Designing a small protein to bind RecX

The target is the regulatory protein RecX from Bacteroidota: MIGWLGLSGSKRMESNTRARKPVSEEVAYQRMARLCSMREYATFDIRQKLQRMQLDEGVVRAILSRLEKHRFIDDARFARSFISDKLRFGKWGRAKIVYALRQRQVPQEIIDEAFDALPDEAVTRQLRPLLEKKLQSLQGKSGYERRTKAIRFALNRGFSMSEILECLGEIEEE

The starting binder is: SEAQERIKKLQEVLEKSGNEEPAEIVKGIAEYVANADPKKLLRASKVVRNFAKGPEDEEAKKVFEELGDIIEEMANQ

Computed backbone of the complex, before any changes:
């Protein structure tokens, strides 16, 4: 699971003085805590940053556990923030957001719970102006072409067919 | 189901005629209507029939007209 497993580090050797300046566990923890105080990070993101600091895997686990205990990282909180930002500012549909969260190793059940907590109209509210703008940009084309291209546009952004059809039905009801 | 088989055949007609983009839309509609309640089915039928109002591709027009009929029949079950 972890990209490498360091078995040779079990014997204590002093010191890391022959290598590049190693970052102590406490310094690394304080750096990560500072980053987390400024914005949300997934556990995966912080693990990658710690691994780039060439820390032993046991030290990485200890820092992550400590960050989690003090609530500097929380994948459920991260997922809720990420979903909100991508819906509002990224104009992403559920499928695209889910893919991105999975790439950050956020468990599917956490993702599902974060979406279930949204108001019923949260996704449709973001989709509707996108569809209206896309349909407007296709003025001069046949109704058939406009609708097929608008649907493909929204599908490519990660919206579901059900969300798209409901929005189109509402728009076409006038 | 019988409706799903009919919709699949419509998708295949579009694929064979080179209408790949509409065929993907029909596939998505098939997935949506599989679990939709009657109110959503009637709305979907209306949206689908609006596809048929385009002038350019008579084969695709006929497919979307028939798809609208199938969905409306599903809603009346």
């Amino acid at each position: 699971m972890i990209g490498w497993l360091g078995l040779s580090g079990s014997k204590r050797m002093e010191s890391n003085t022959r290598a590049r300046k190693p970052v102590s566990e406490e310094v690394a923890y304080q750096r990560m805590a500072r980053l987390c105080s400024m914005r949300e990070y997934a556990t995966f993101d912080i693990r990658q940053k710690l691994q780039r600091m060439q820390l032993d895997e046991g030290v990485v686990r200890a820092i992550l556990s400590r960050l989690e205990k003090h609530r500097f990282i929380d994948d459920a909180r991260f997922a809720r923030s990420f979903i909100s930002d991508k819906l509002r500012f990224g104009k992403w549909g559920r499928a695209k957001i889910v893919y991105a969260l999975r790439q950050r190793q956020v468990p599917q059940e956490i993702i599902d719970e974060a979406f279930d907590a949204l108001p019923d109209e949260a996704v449709t509210r973001q989709l509707r102006p996108l569809l209206e703008k896309k349909l407007q940009s296709l003025q001069g084309k046949s109704g058939y072409e406009r609708r097929t291209k608008a649907i493909r546009f929204a599908l490519n952004r990660g919206f579901s067919m059900s969300e798209i059809l409901e929005c189109l039905g509402e728009i076409e009801e006038e | 189901s019988e409706a799903q088989e009919r919709i699949k055949k419509l998708q295949e007609v579009l694929e064979k005629s080179g209408n790949e983009e509409p065929a993907e839309i029909v596939k998505g509609i098939a997935e949506y209507v599989a679990n939709a309640d009657p109110k959503k089915l009637l709305r979907a039928s209306k949206v689908v029939r609006n596809f048929a109002k385009g002038p350019e591709d008579e084969e695709a027009k006929k497919v979307f007209e028939e798809l609208g009929d199938i969905i409306e029949e599903m809603a009346n079950q």

All the structures and effects on binding described here are computed predictions, not laboratory measurements.

The first mutant is V47N. Binder residue V47, in helix 3, rests against L168 of RecX. Predicted binding is weaker, so the starting design remains the incumbent, the best so far. The asparagine only grazes target residues L165, L168, G169 and E172, probably because a polar amide is a poor partner for leucine side chains.

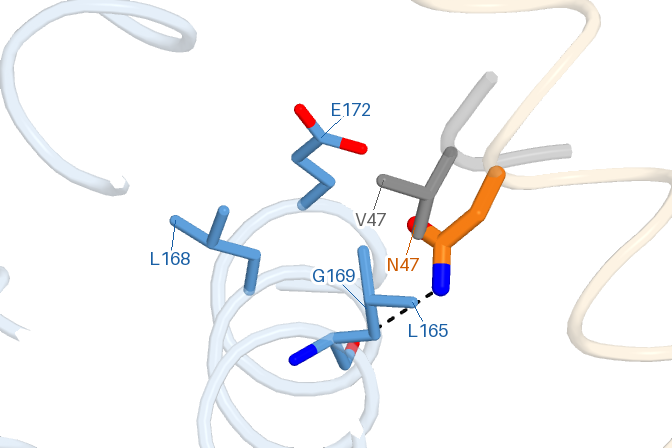
V47N, with the old side chain in gray, the new one in orange, and target L165, L168, G169 and E172 in blue. Dashes in these pictures mark polar contacts in a single prediction; a bond that most other predictions lack is treated as absent in the text.

Next comes K40R/F51Y/P55V/A60T. In helix 3, K40 forms a salt bridge with target E166, while F51 covers target Y144, R147, T148 and I151. Loop residue P55 skims target S142, and A60 in helix 4 touches Y144. This mutant ranks far lower. It has no reliable placement on RecX, so contacts cannot show which mutation is responsible.

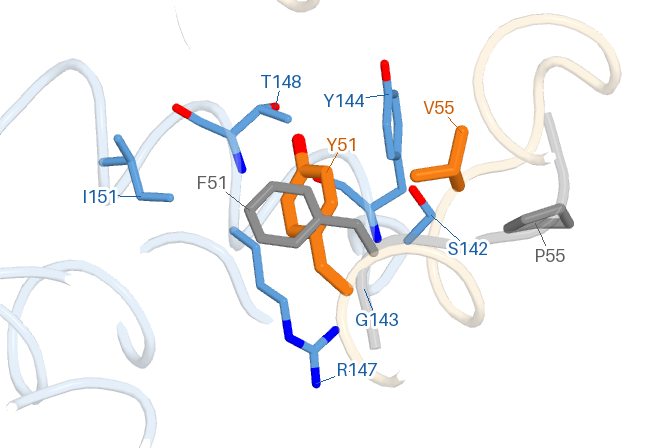
F51Y and P55V laid onto the earlier pose, beside target S142, Y144, R147, T148 and I151.

F51L/P55A replaces the same broadly packed phenylalanine and the proline near target S142. The pair is predicted to stabilize the complex and becomes the incumbent. L51 keeps only target Y144 and R147, and the K40 salt bridge drops out, but A55 now reaches Y144. Smaller side chains may let the loop settle against that tyrosine, though neither mutation can be credited alone.

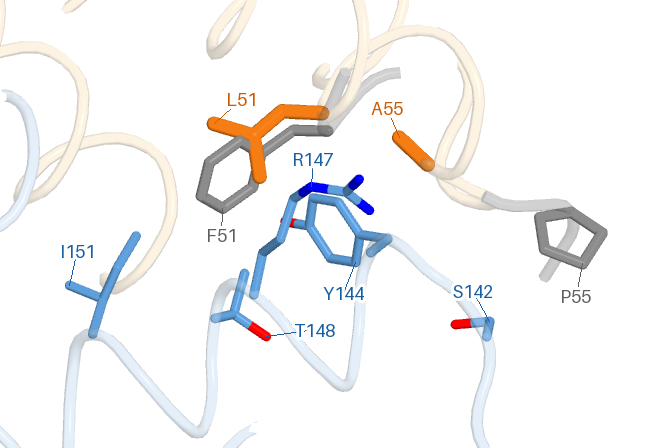
F51L and P55A with target S142, Y144, R147, T148 and I151.

R43Q neutralizes a helix 3 arginine that forms a salt bridge with target E173. The change is expected to hurt. Glutamine touches target G169 and hydrogen bonds to E173, but a neutral bond probably cannot replace the attraction between opposite charges.

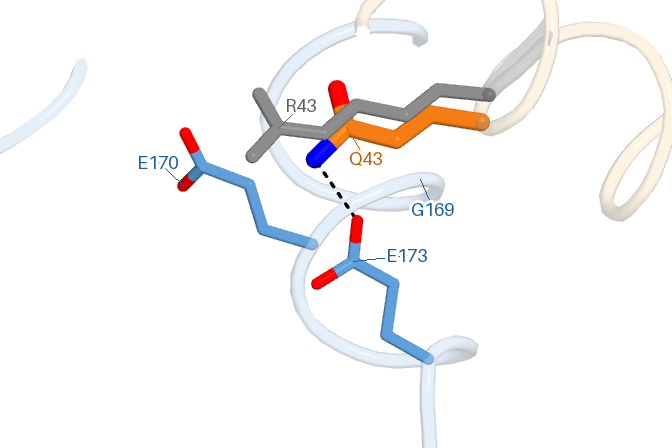
R43Q near target G169, E170 and E173.

L51A trims the leucine lying against target Y144 and R147. This mutant is expected to be a weaker binder. Alanine retains only R147, and other contacts shift: binder I29, for example, moves from target L165 to M161. A methyl group seems too short to do the leucine's packing.

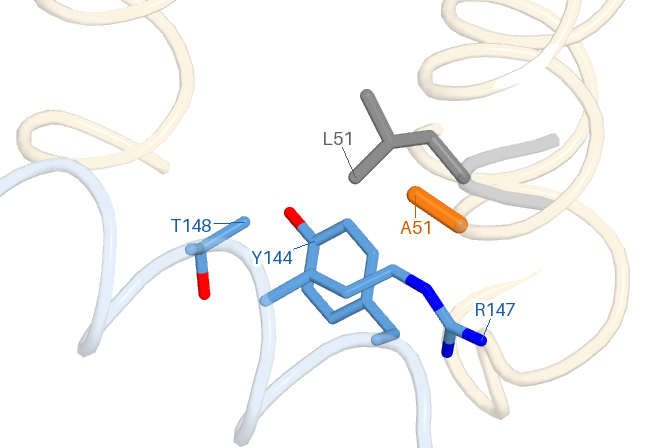
L51A beside target Y144, R147 and T148.

E21D/I29L makes conservative changes in helix 2, where E21 lightly brushes target T148 and R152 and I29 sits against target L165. It ranks lower. D21 gains a salt bridge with R152, but L29 hardly reaches L165, and binder R43 and V47 lose their hold on target E173 and L168, respectively. Those losses plausibly outweigh the new bridge.

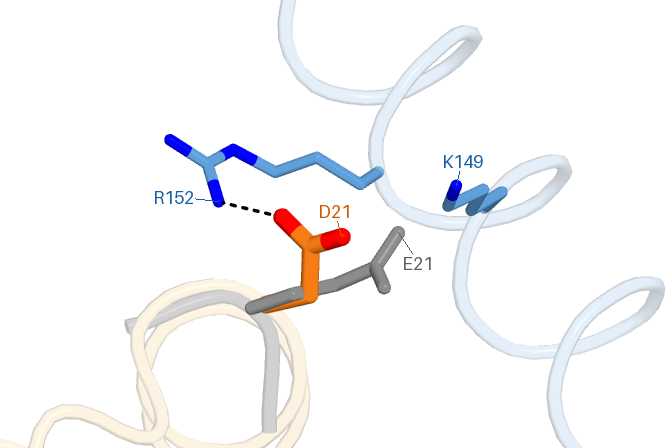
E21D with target K149 and R152, the old binder laid onto the new pose.

E21Y/Y32A/V47Y/L51Q spans helices 2 and 3. Besides the lightly engaged E21, it replaces Y32, which lies across target S162, L165 and E166, along with V47 on target L168 and L51 on target Y144 and R147. Predicted binding is much weaker, and no dependable pose emerges. Disturbing several packing residues at once may be too much.

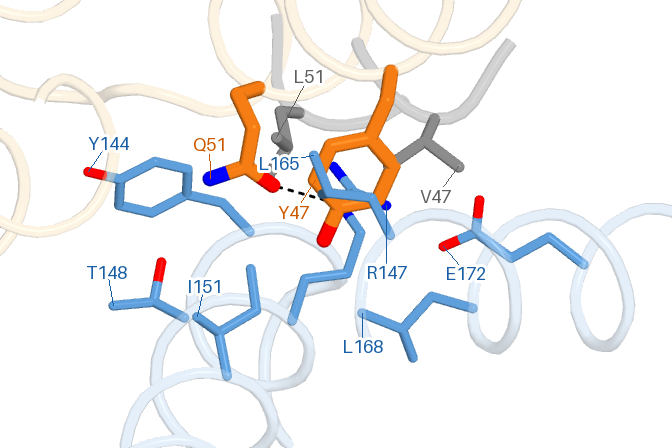
V47Y and L51Q among target Y144, R147, I151, L165 and L168.

A44Q lengthens a helix 3 alanine that has no consistent contact with RecX. The mutation is expected to help and is carried forward. Glutamine leans on target L165 and hydrogen bonds to its backbone, while binder I25 picks up target I151. The likely benefit is reach: the longer side chain crosses a gap and brings an amide to the target's main chain.

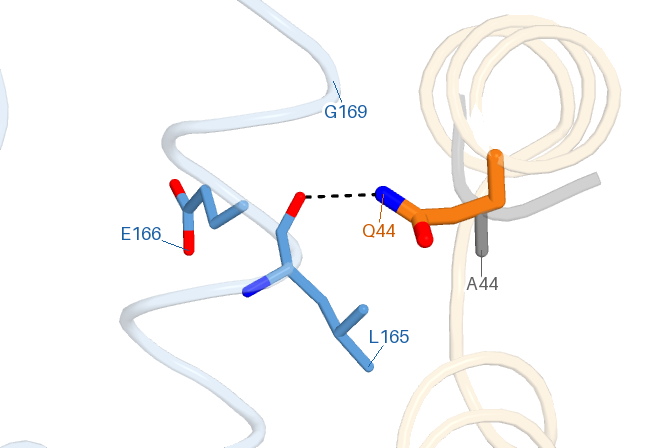
A44Q with target L165, E166 and G169.

R43Q/K53E removes the arginine that touches target G169 and pairs with E173, and reverses the charge of loop residue K53, whose backbone bonds to that of target Y144. Together they are predicted to destabilize the complex greatly. E53 keeps that bond and adds a backbone hydrogen bond with target R147, but Q43 scarcely meets E173, and binder N50 loses its bond to target E172. A more negative binder probably suits this acidic stretch of RecX poorly.

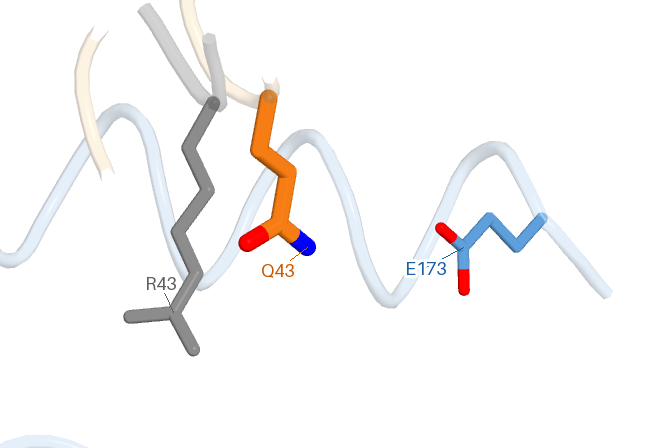
R43Q and target E173, with the old binder laid onto the new pose.

R43Q now returns alone, with Q44 in place, again removing the arginine from target G169 and E173. The mutant ranks lower, and this time the glutamine makes no lasting contact. That supports a role for the positive charge, and suggests K53E contributes to the double mutant's larger drop.

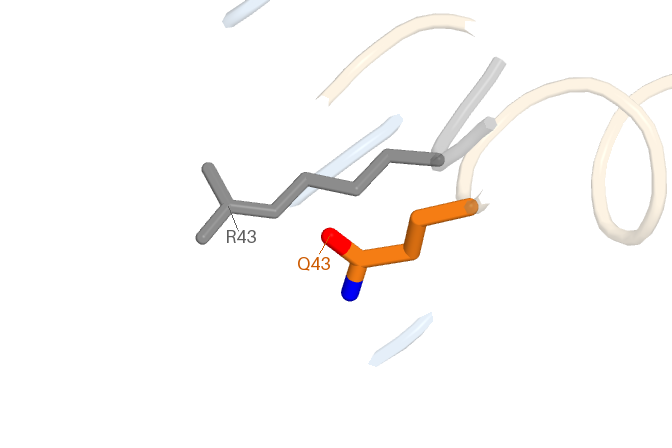
R43Q, with the old binder superimposed on the new pose.

E21D alone shortens a glutamate that, in the current incumbent, forms a salt bridge with target R152. The result is expected to be a weaker binder. Aspartate makes the same bridge, so the contacts do not explain the difference.

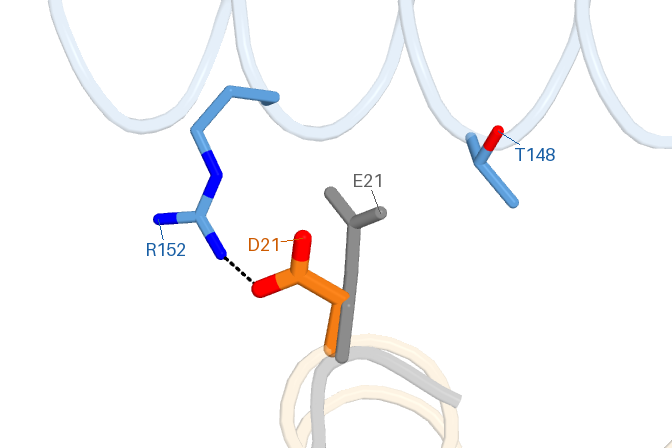
E21D beside target T148 and R152.

I25F/Y32A adds one ring to helix 2 and removes another. I25 sits on target T148 and I151, and Y32 on target S162, L165 and E166. Predicted binding is about the same, and the incumbent stays. F25 extends to target L155 and M161, while A32 touches only M161 and S162, and binder Q44 loses its hydrogen bond. Gains and losses may cancel.

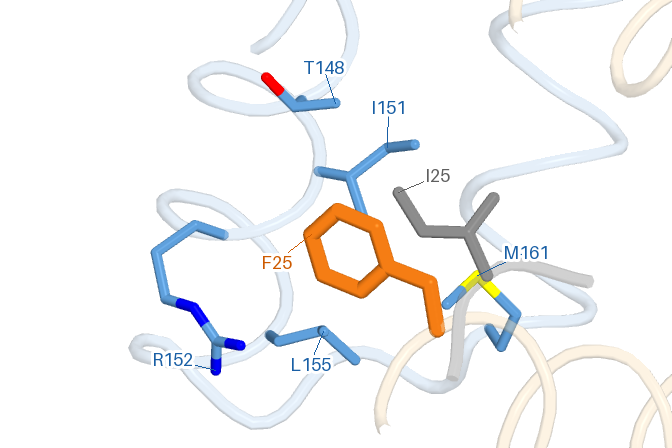
I25F with target T148, I151, R152, L155 and M161.

K40E/R43K alters the helix 3 residues that form salt bridges with target E166 and E173, respectively. It ranks about level with the incumbent and is not kept. E40 has no stable partner, whereas K43 reproduces the arginine's contacts. Either positive side chain appears to serve at position 43, and the bridge from position 40 looks less important.

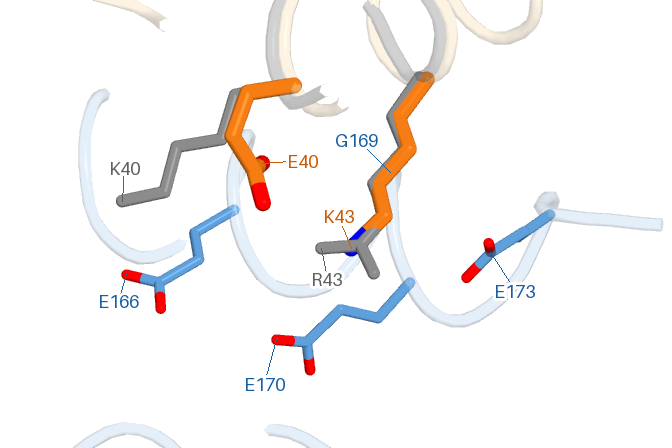
K40E and R43K facing target E166, G169, E170 and E173.

I25A/R43N/K46Y/L51I changes I25 on target T148 and I151, R43 on target G169 and E173, helix 3 residue K46 on target E172, and L51 on target R147. The combination is expected to hurt badly. Its position on RecX is too uncertain to read contacts from, though reduced hydrophobic bulk and lost positive charge are plausible causes.

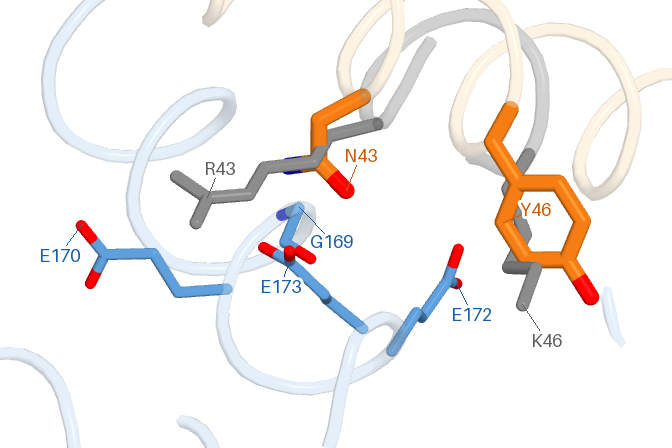
R43N and K46Y near target G169, E170, E172 and E173.

K46R/L51Y enlarges both the lysine against target E172 and the leucine against target R147. Predicted binding is weaker. R46 only brushes target E173, and although Y51 contacts target Y144 and R147, binder V47 and N50 lose their packing on L168 and R147. The ring may nudge helix 3 out of place, but the two mutations are not tested separately.

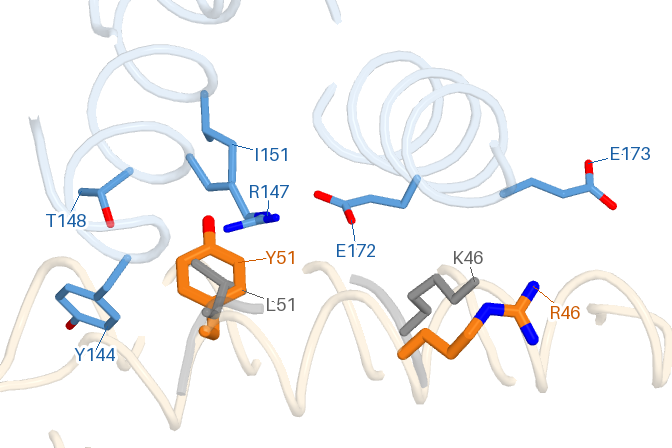
K46R and L51Y with target Y144, R147, E172 and E173.

In Q4L/K40R/E56P/A60V, only K40 starts with a steady partner, target E166. Q4 in helix 1, E56 in the loop and A60 in helix 4 have none in the incumbent. This mutant is expected to be a stronger binder and takes over. P56 and V60 both meet target Y144, and R40 lies against E166 while keeping the salt bridge. Binder Y32 gains a hydrogen bond to E166, and K53 a backbone bond to target G143. L4 stays clear of RecX. A snugger hydrophobic enclosure for Y144 is a likely contributor, though no mutation is isolated.

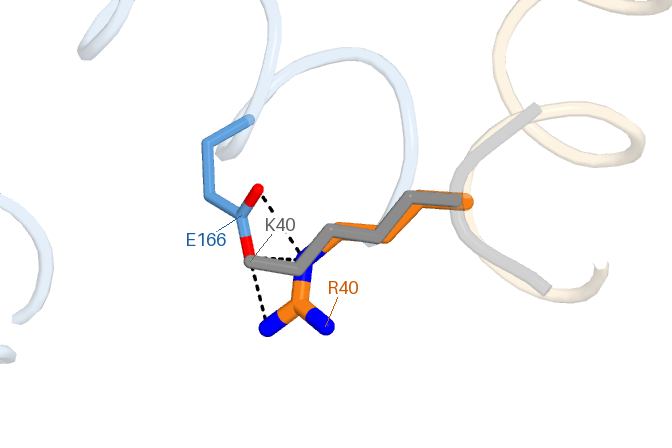
K40R beside target E166.

P22V/Y32R/R40E/Q44R replaces a helix 2 proline that grazes target Y144, both the tyrosine and the arginine bonded to target E166, and the glutamine bonded to the backbone of target L165. It ranks far lower and yields no trustworthy pose. Losing those bonds while placing a negative charge near E166 could explain the drop.

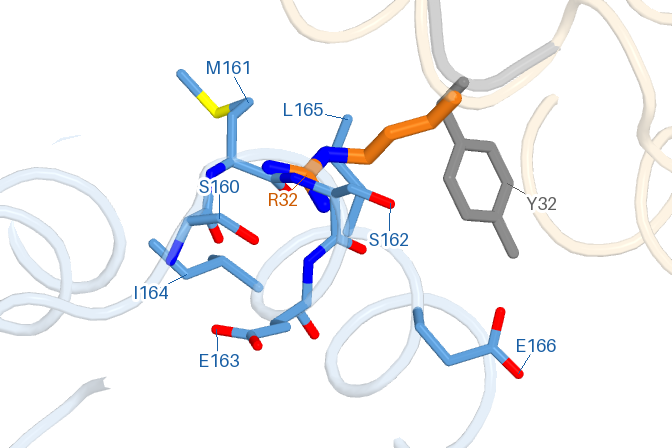
Y32R laid onto the earlier pose, near target M161, S162, L165 and E166.

The best design overall carries Q4L/K40R/A44Q/F51L/P55A/E56P/A60V and is expected to be a much stronger binder than the starting one: SEALERIKKLQEVLEKSGNEEPAEIVKGIAEYVANADPKRLLRQSKVVRNLAKGAPDEEVKKVFEELGDIIEEMANQ

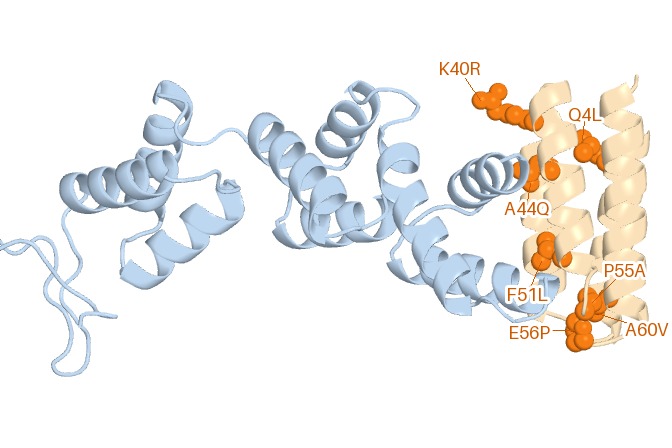
The final complex, with RecX in pale blue, the binder in pale orange and the mutated side chains as orange spheres.

The predictions favor a binder that surrounds RecX Y144 with nonpolar side chains, here L51, A55, P56, V60 and F64, while the backbones of N50 and K53 hydrogen bond to the target's main chain. Leucine looks well sized at position 51: alanine ranks lower, as do designs with a ring there, though those also differ elsewhere.

Across the middle, they favor hydrophobic binder residues, with I25 on target T148 and I151, I29 on L165, and V47 on L168. A glutamine at binder position 44 adds a hydrogen bond to the backbone of L165. Binder Y32 both packs and hydrogen bonds, but appears dispensable when position 25 is phenylalanine.

Charges are best matched to their partners: a positive side chain at binder position 43 for target E173, less critically one at 40 for target E166, and glutamate rather than aspartate at 21 for target R152. The predictions argue against neutralizing position 43, putting a polar amide at 47, or replacing several of the central packing and bonding residues at once.